Single and double mutations in a nanobody against an SseB domain protein

A tryptophan, the only one in the target sequence, lay on a strand at the binding site, in a surface rich in aromatic, aliphatic and proline side chains. The target was an SseB protein N-terminal domain-containing protein from Nocardiaceae, and the binder was a 122-residue nanobody.

Target sequence: MDGGCSALLAEIDAFYQGFGQPRALTDAMRSSVLLIPVTDDDRLLTSTVEGLDWICAFTGEGEYARYLAARGGHEGRAFRTLLGGRIVDELVPGLPNPTGVVVDIAGPSPMAFPPVEVRS

Starting nanobody: EVQVVESGGGLVQPGGSLRLSCAASGFTFGSYITFIGWYRQAPGNQHERVAIISLFGTTKYPDSVKGRFTISRDNAKNTGYLQMNSLKSEDTAVYYCATFAFEPGEEPEDYWGQGTQVTVSS

The two are predicted to dock like this:
Amino acid sequence: MDGGCSALLAEIDAFYQGFGQPRALTDAMRSSVLLIPVTDDDRLLTSTVEGLDWICAFTGEGEYARYLAARGGHEGRAFRTLLGGRIVDELVPGLPNPTGVVVDIAGPSPMAFPPVEVRS
Amino acid sequence: EVQVVESGGGLVQPGGSLRLSCAASGFTFGSYITFIGWYRQAPGNQHERVAIISLFGTTKYPDSVKGRFTISRDNAKNTGYLQMNSLKSEDTAVYYCATFAFEPGEEPEDYWGQGTQVTVSS
Repeated sequence: MDGGCSALLAEIDAFYQGFGQPRALTDAMRSSVLLIPVTDDDRLLTSTVEGLDWICAFTGEGEYARYLAARGGHEGRAFRTLLGGRIVDELVPGLPNPTGVVVDIAGPSPMAFPPVEVRS
Repeated sequence: EVQVVESGGGLVQPGGSLRLSCAASGFTFGSYITFIGWYRQAPGNQHERVAIISLFGTTKYPDSVKGRFTISRDNAKNTGYLQMNSLKSEDTAVYYCATFAFEPGEEPEDYWGQGTQVTVSS
């Protein structure tokens, strides 16, 4: 559980407890090293949830394993690690559709970071 | 300008029910409300979170209302709801709706309504 994401996990918990701080949550996500599922040939996996595309990012291999088990448990376990800031700033803009990031979707407290375009 | 407006409060007898609504408007196109929460404050007390719902429908409740209150949301209308059943005198408070949103060109922000009074009395 302690894979360099402790600040992000604390901010997520604070939000579900009703006293979260938006800037602190965003900063913690951007500074956290997250696991990103990939295919065996290293292509990014996305999922459609509520009509929107998502990168499912994980704070640790345990949360990734929980996700894989929820999907039947017979898929490969390939992943890469990336800083949250690089996911949002570099990976997402290169995707064909607007894509958000959801942290720990299979856990008790998933946290959505929607695809919000930053003006340039 | 973003506005959050609560409605549905009032006077009700113990054991009764009320349904509160939380209408949010004025967000920039392309914004997402990732959380809607209901909080309450009785005189002399701090705010107590009574329900929260995420964009994906994950809900949390404190033990004091679990099983009696149900939060829901209609994402197409940017509206949240709190169904309050089996009301007790201890539920008397001003109820506030809060939204947490991601807006294009803005830092993520929360927005609060002005509150709606719920009074449970015989």

All structures and changes in binding described here were predicted, not measured. Residues are numbered sequentially along each chain, not by an antibody scheme. Each step was made from, and compared with, the reference, meaning the best design up to that point.

1. F35M in CDR1 was paired with F56W in CDR2. The binder's F35 had rested against target F15, Y16 and M111, and its F56 against target V49, W54, V102, I105 and A112. The variant complex was predicted to be far less tight than that of the reference, here the starting design. No reliable binding geometry emerged. Tryptophan may have been too bulky for its pocket, but the effects of the two mutations could not be separated.

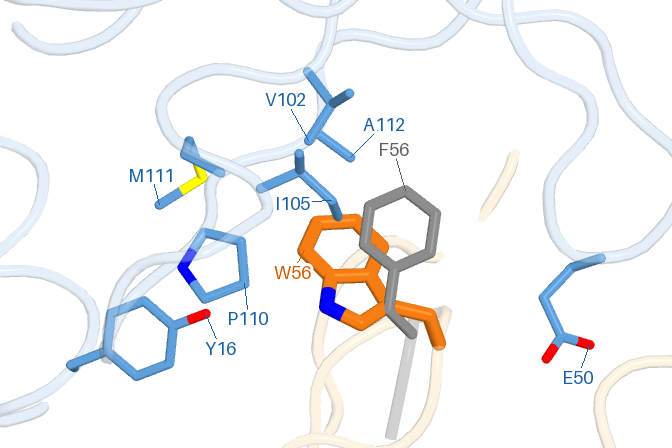
F56W laid onto the reference pose near target Y16, V102, I105 and A112, with the old side chain gray, the new one orange and target residues blue. Dashes in these pictures mark polar contacts in a single prediction; the text follows the consensus of the predictions, so the two can differ.

2. Y32D in CDR1 came with F100V in CDR3. The tyrosine had touched target L52, P114, P115 and V116, and the phenylalanine target F15, P22 and L25. With these mutations, the binder likely ranked far below the reference. It could not be placed with confidence, plausibly because two hydrophobic patches had each lost an aromatic partner.

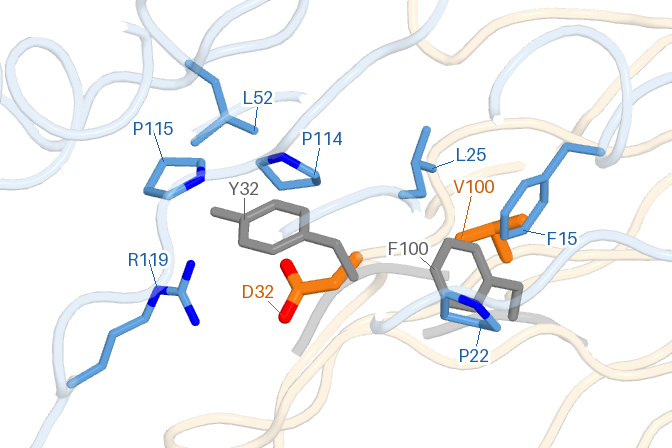
Y32D and F100V with target F15, P22, L25, L52, P114 and P115.

3. F56K replaced the binder ring that sat between target W54 and its aliphatic neighbors. Our calculations indicated that it strongly disfavored complex formation relative to the reference. No dependable pose was found. Burying a charge in a nonpolar pocket is costly, which probably compounded the loss of the ring.

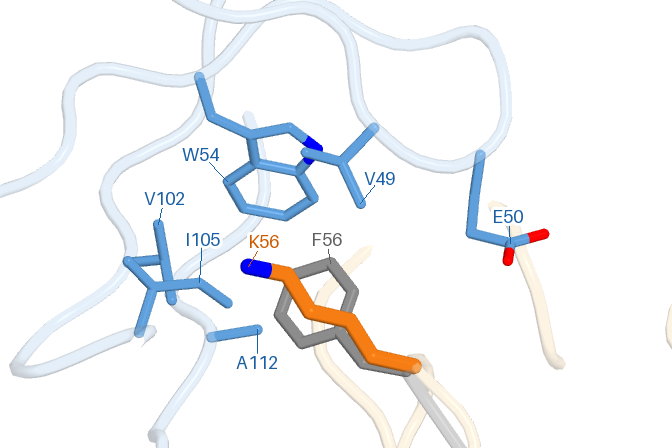
F56K laid onto the reference pose among target V49, W54, V102, I105 and A112.

4. F35W enlarged the binder residue facing target F15, Y16 and M111, while P104H replaced a CDR3 proline lying on target V116. The variant was predicted to engage the target far less strongly than the reference did. Its placement was uncertain, so crowding by the indole and loss of the proline's rigidity both remained possible causes.

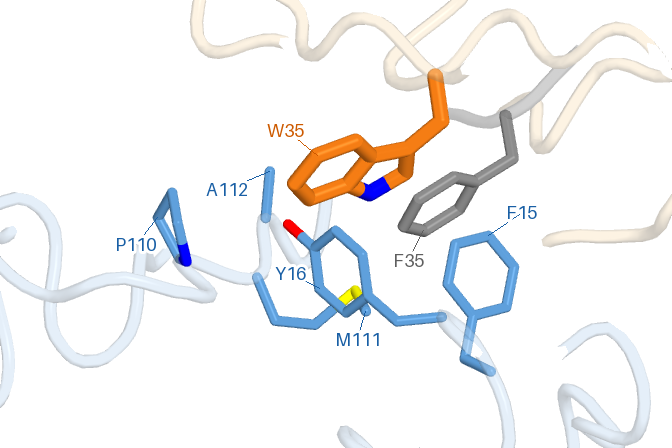
F35W with target F15, Y16, P110, M111 and A112.

5. F35I, alone, put an aliphatic side chain where the ring had met target F15, Y16 and M111. What it produced in the calculations was much weaker binding than the reference showed. There was no trustworthy pose, but isoleucine, which branches next to the backbone, may have had the wrong shape for this space.

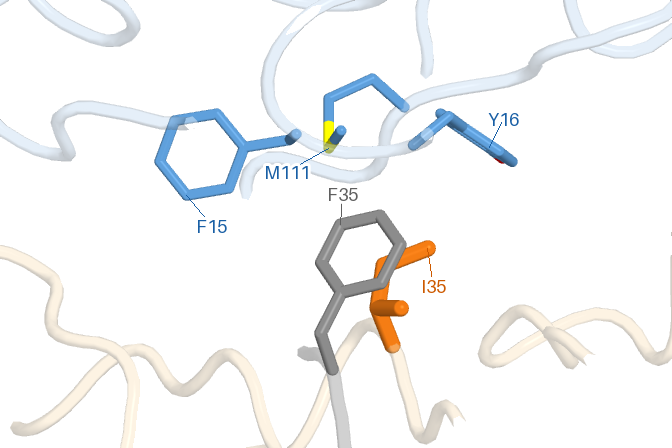
F35I with target F15, Y16 and M111.

6. T34V was combined with K60H. Binder T34 had contacted target P114, while binder K60 had lain against target Y16 and hydrogen-bonded to the backbone of target P108. The modelled complex was tighter than that of the reference, and both mutations were carried forward. The new residues kept those contacts, although binder T58 lost its contact with target Y16. Valine may have suited the nonpolar proline better, or histidine may have held the hydrogen bond with a less flexible side chain; neither was tested alone.

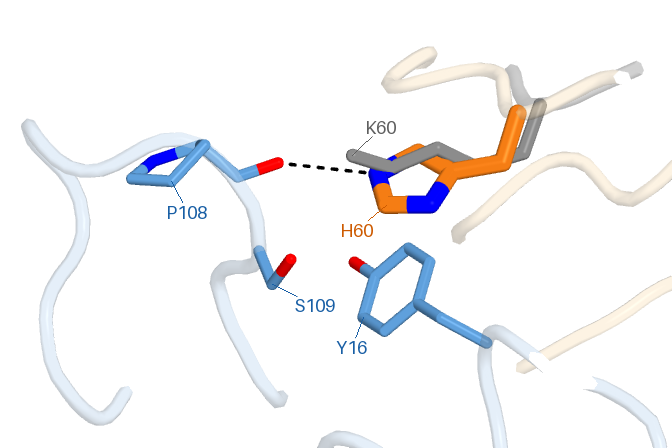
K60H with target Y16, P108 and S109.

7. Y32I exchanged the binder tyrosine spanning target L52, P114, P115 and V116 for a smaller hydrophobic residue. With Y32I, the binder likely ranked far below the reference. It had no convincing pose, suggesting that hydrophobicity alone could not replace the reach and flat face of the ring.

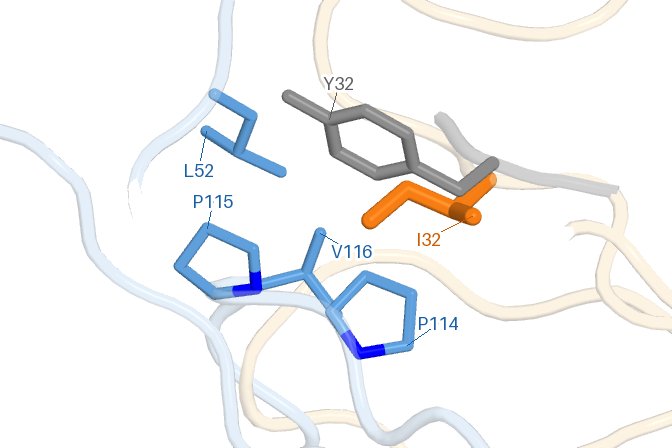
Y32I laid onto the reference pose beside target L52, P114, P115 and V116.

8. I52V shortened a CDR2 residue touching target Y16, and P108L replaced a CDR3 proline that only grazed target P22 and T26. Our calculations indicated that the pair was much less favorable to complex formation than the reference. Binder V52 still met target Y16 and binder L108 reached target F15, but the nanobody shifted. Its Y32 left target P114, P115 and V116 to pack against target E50 and hydrogen-bond to that residue's backbone. The new contacts apparently did not repay those lost.

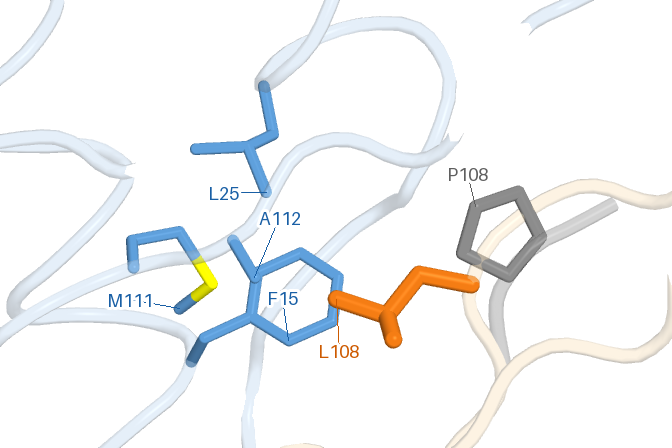
P108L, with the old binder laid onto the new pose, near target F15, L25, M111 and A112.

9. Y32I was joined by S54D. Binder Y32 had covered target L52 and the stretch around P114, whereas binder S54 had scarcely reached target Y16. The variant was predicted to engage the target far more weakly than the reference did, and no pose was reliable. Given step 7, Y32I could account for this, leaving the aspartate's effect unknown.

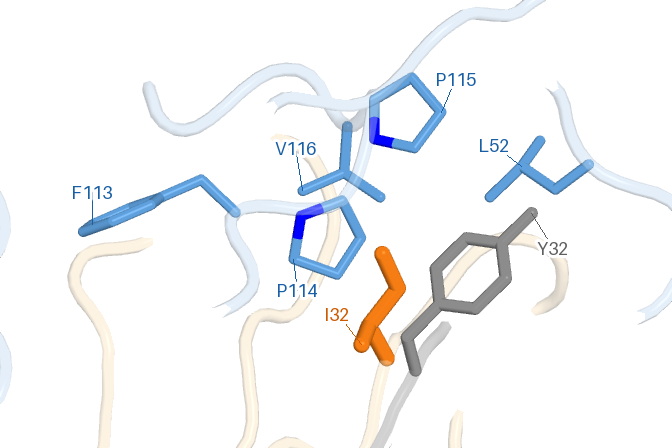
Y32I laid onto the reference pose with target L52 and F113 through V116.

10. H60V and F102M replaced two binder rings. The histidine had contacted target Y16 and the backbone of target P108, and the phenylalanine target F113, P114 and V116. The computed result was much weaker binding than that of the reference, with no well-defined pose. Valine's side chain cannot hydrogen-bond and methionine lacks a flat face, so either could have contributed.

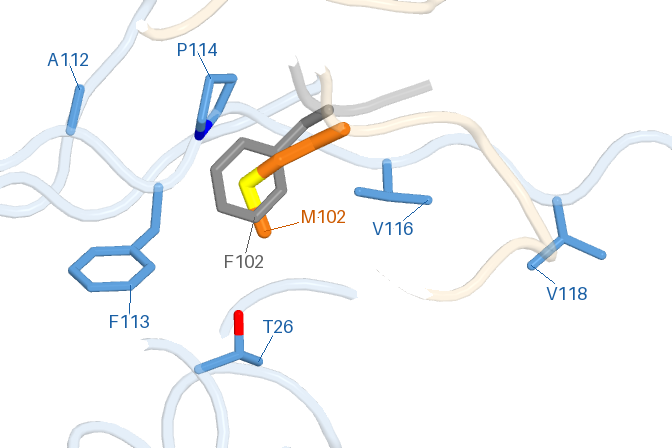
F102M with target T26, F113, P114 and V116.

11. T58S removed a methyl group from a CDR2 residue resting on target P110. The complex was predicted to be less tight than that of the reference. Serine still touched that proline, and binder E107 gained a salt bridge with target R23, so the contacts did not explain the decline.

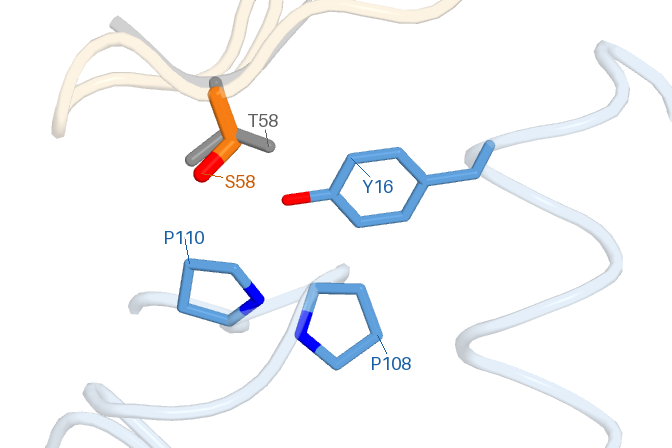
T58S with target Y16, P108 and P110.

12. P104R and E106D altered CDR3, where the proline had leaned on target V116 and the glutamate had brushed target E117 and R119. With both, the binder likely ranked far below the reference. The arginine found no stable partner, and the aspartate only skimmed target V116. Binder Y32 lost target V116, and binder G105 lost its backbone hydrogen bond with target E117. Despite gains elsewhere, including the salt bridge seen in step 11, removing the proline may have loosened this edge of the interface.

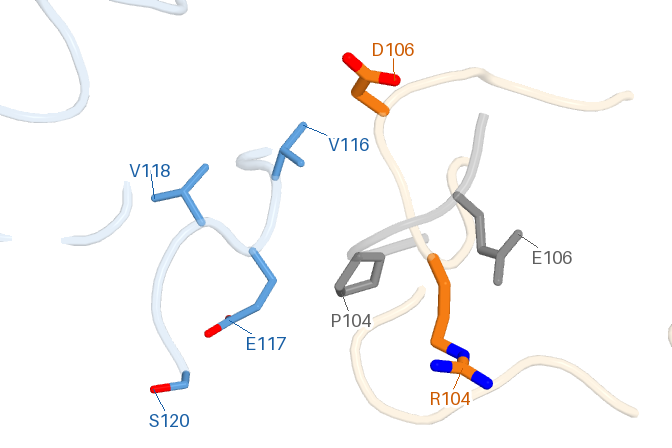
P104R and E106D with target V116, E117, V118 and S120.

13. F35L came with E103Q. Binder F35 had contacted target F15, Y16 and M111, while binder E103 had made only glancing contact with target V116 and E117. Our calculations indicated that the pair favored complex formation over the reference, and this variant became the new reference. Leucine kept target F15 and Y16, and the glutamine stayed peripheral. Binder V34 and P108 gained packing against target A112 and P22, respectively, and binder N75 hydrogen-bonded to target E50, though binder R49 lost target G18. The smaller leucine may have let the surfaces settle together, but a role for E103Q could not be excluded.

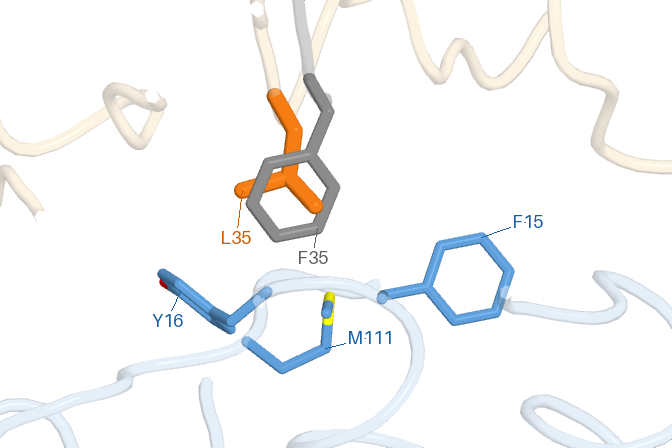
F35L with target F15, Y16 and M111.

14. L35I moved the branch point of the binder side chain touching target F15 and Y16. In the model, this variant engaged the target far less strongly than the reference did. Isoleucine contacted target Y16 and M111 but lost F15. Since the two side chains are isomers, this pointed to shape as the cause, in agreement with step 5.

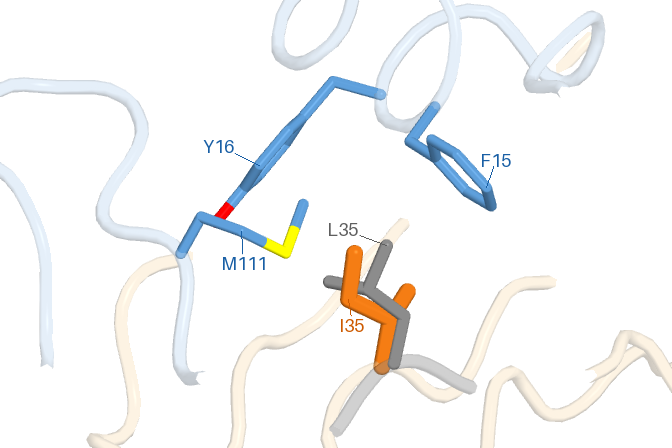
L35I with target F15, Y16 and M111.

15. D110N neutralized a CDR3 aspartate that had hardly touched target F15, G20 and P22. What it produced was tighter predicted binding than the reference showed, and it was carried forward. Asparagine packed against target F19 and P22 and hydrogen-bonded to the backbone of target G20. Binder L35, Y39 and I52 also gained contact with target F19. Unlike a carboxylate, an amide can donate a hydrogen bond, which may have helped hold this target loop against the nanobody.

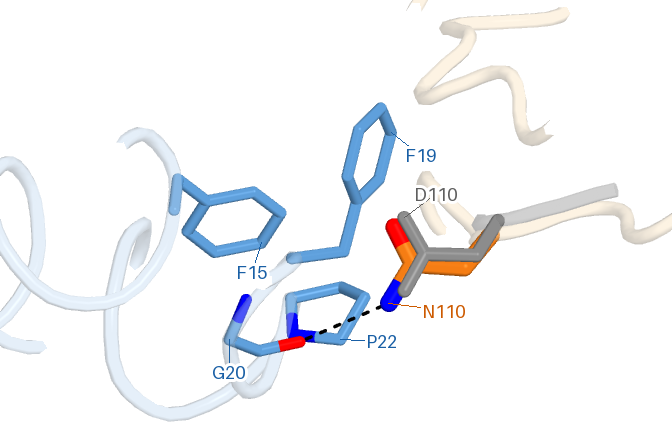
D110N with target F15, F19, G20 and P22.

16. E106A and E109F replaced two CDR3 glutamates, the first without a lasting target contact and the second just reaching target P22. The modelled complex was less tight than that of the reference. Neither new residue added packing, and binder L35, Y39 and I52 lost target F19, suggesting an indirect disturbance of the fit around that loop.

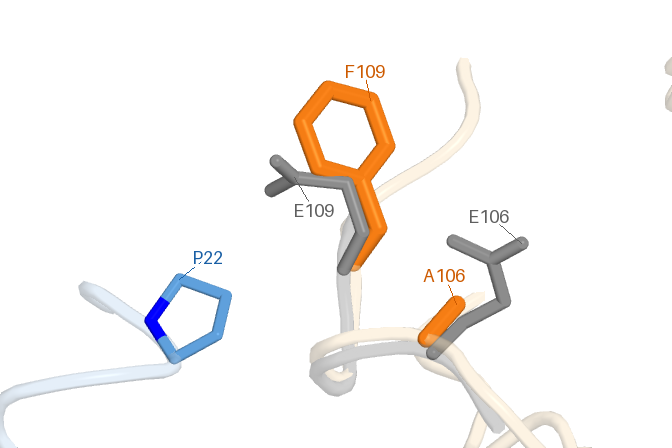
E109F and E106A with target P22.

17. E106N placed a neutral amide at a binder position that had no consistent target partner. With E106N, the binder likely ranked alongside the reference, which was retained. Asparagine only brushed target E117, V118 and R119, so the charge here seemed to matter little.

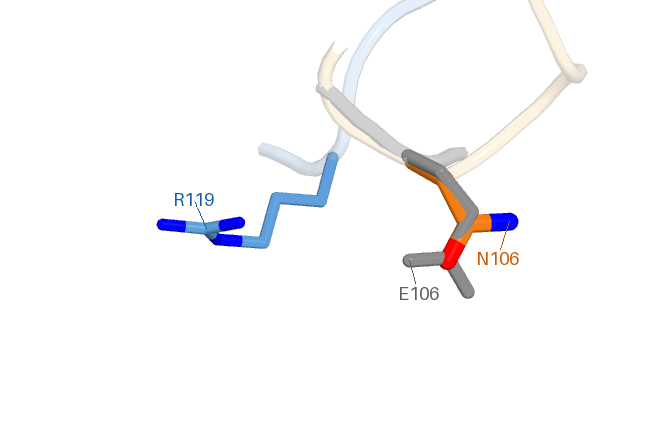
E106N with target R119.

The best design overall came from step 15 and carried T34V, F35L, K60H, E103Q and D110N. It was predicted to bind far better than the start, with a confidently modelled interface.

Final nanobody: EVQVVESGGGLVQPGGSLRLSCAASGFTFGSYIVLIGWYRQAPGNQHERVAIISLFGTTHYPDSVKGRFTISRDNAKNTGYLQMNSLKSEDTAVYYCATFAFQPGEEPENYWGQGTQVTVSS

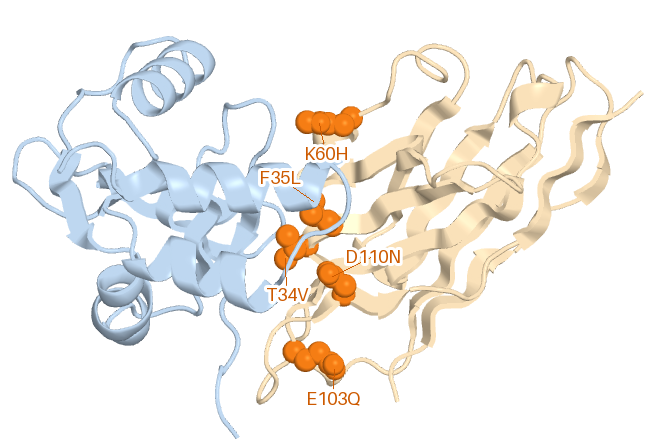
The whole final complex, with the target pale blue, the binder pale orange and side chains that differ from the start shown as orange spheres.

For this target, the predictions favored a binder with aromatic anchors: F56 in the pocket beside target W54, Y32 and F102 around target P114 and V116, and F100 against target F15, F19, P22 and L25. Single mutations supported the roles of binder Y32 and F56, whereas the case for F100, F102 and the nearby P104 rested on contacts and paired mutations.

Around these anchors, the calculations preferred leucine over isoleucine at binder position 35, threonine over serine at 58, and asparagine over aspartate at 110, facing the target's F19 loop. Binder V34 and H60 were favored as a pair, as were L35 and Q103, while position 106 tolerated a neutral amide. The predictions argued against lysine in the hydrophobic pocket, branching next to the backbone at binder position 35, removing the anchoring rings, and adding peripheral hydrophobic residues at the expense of established packing.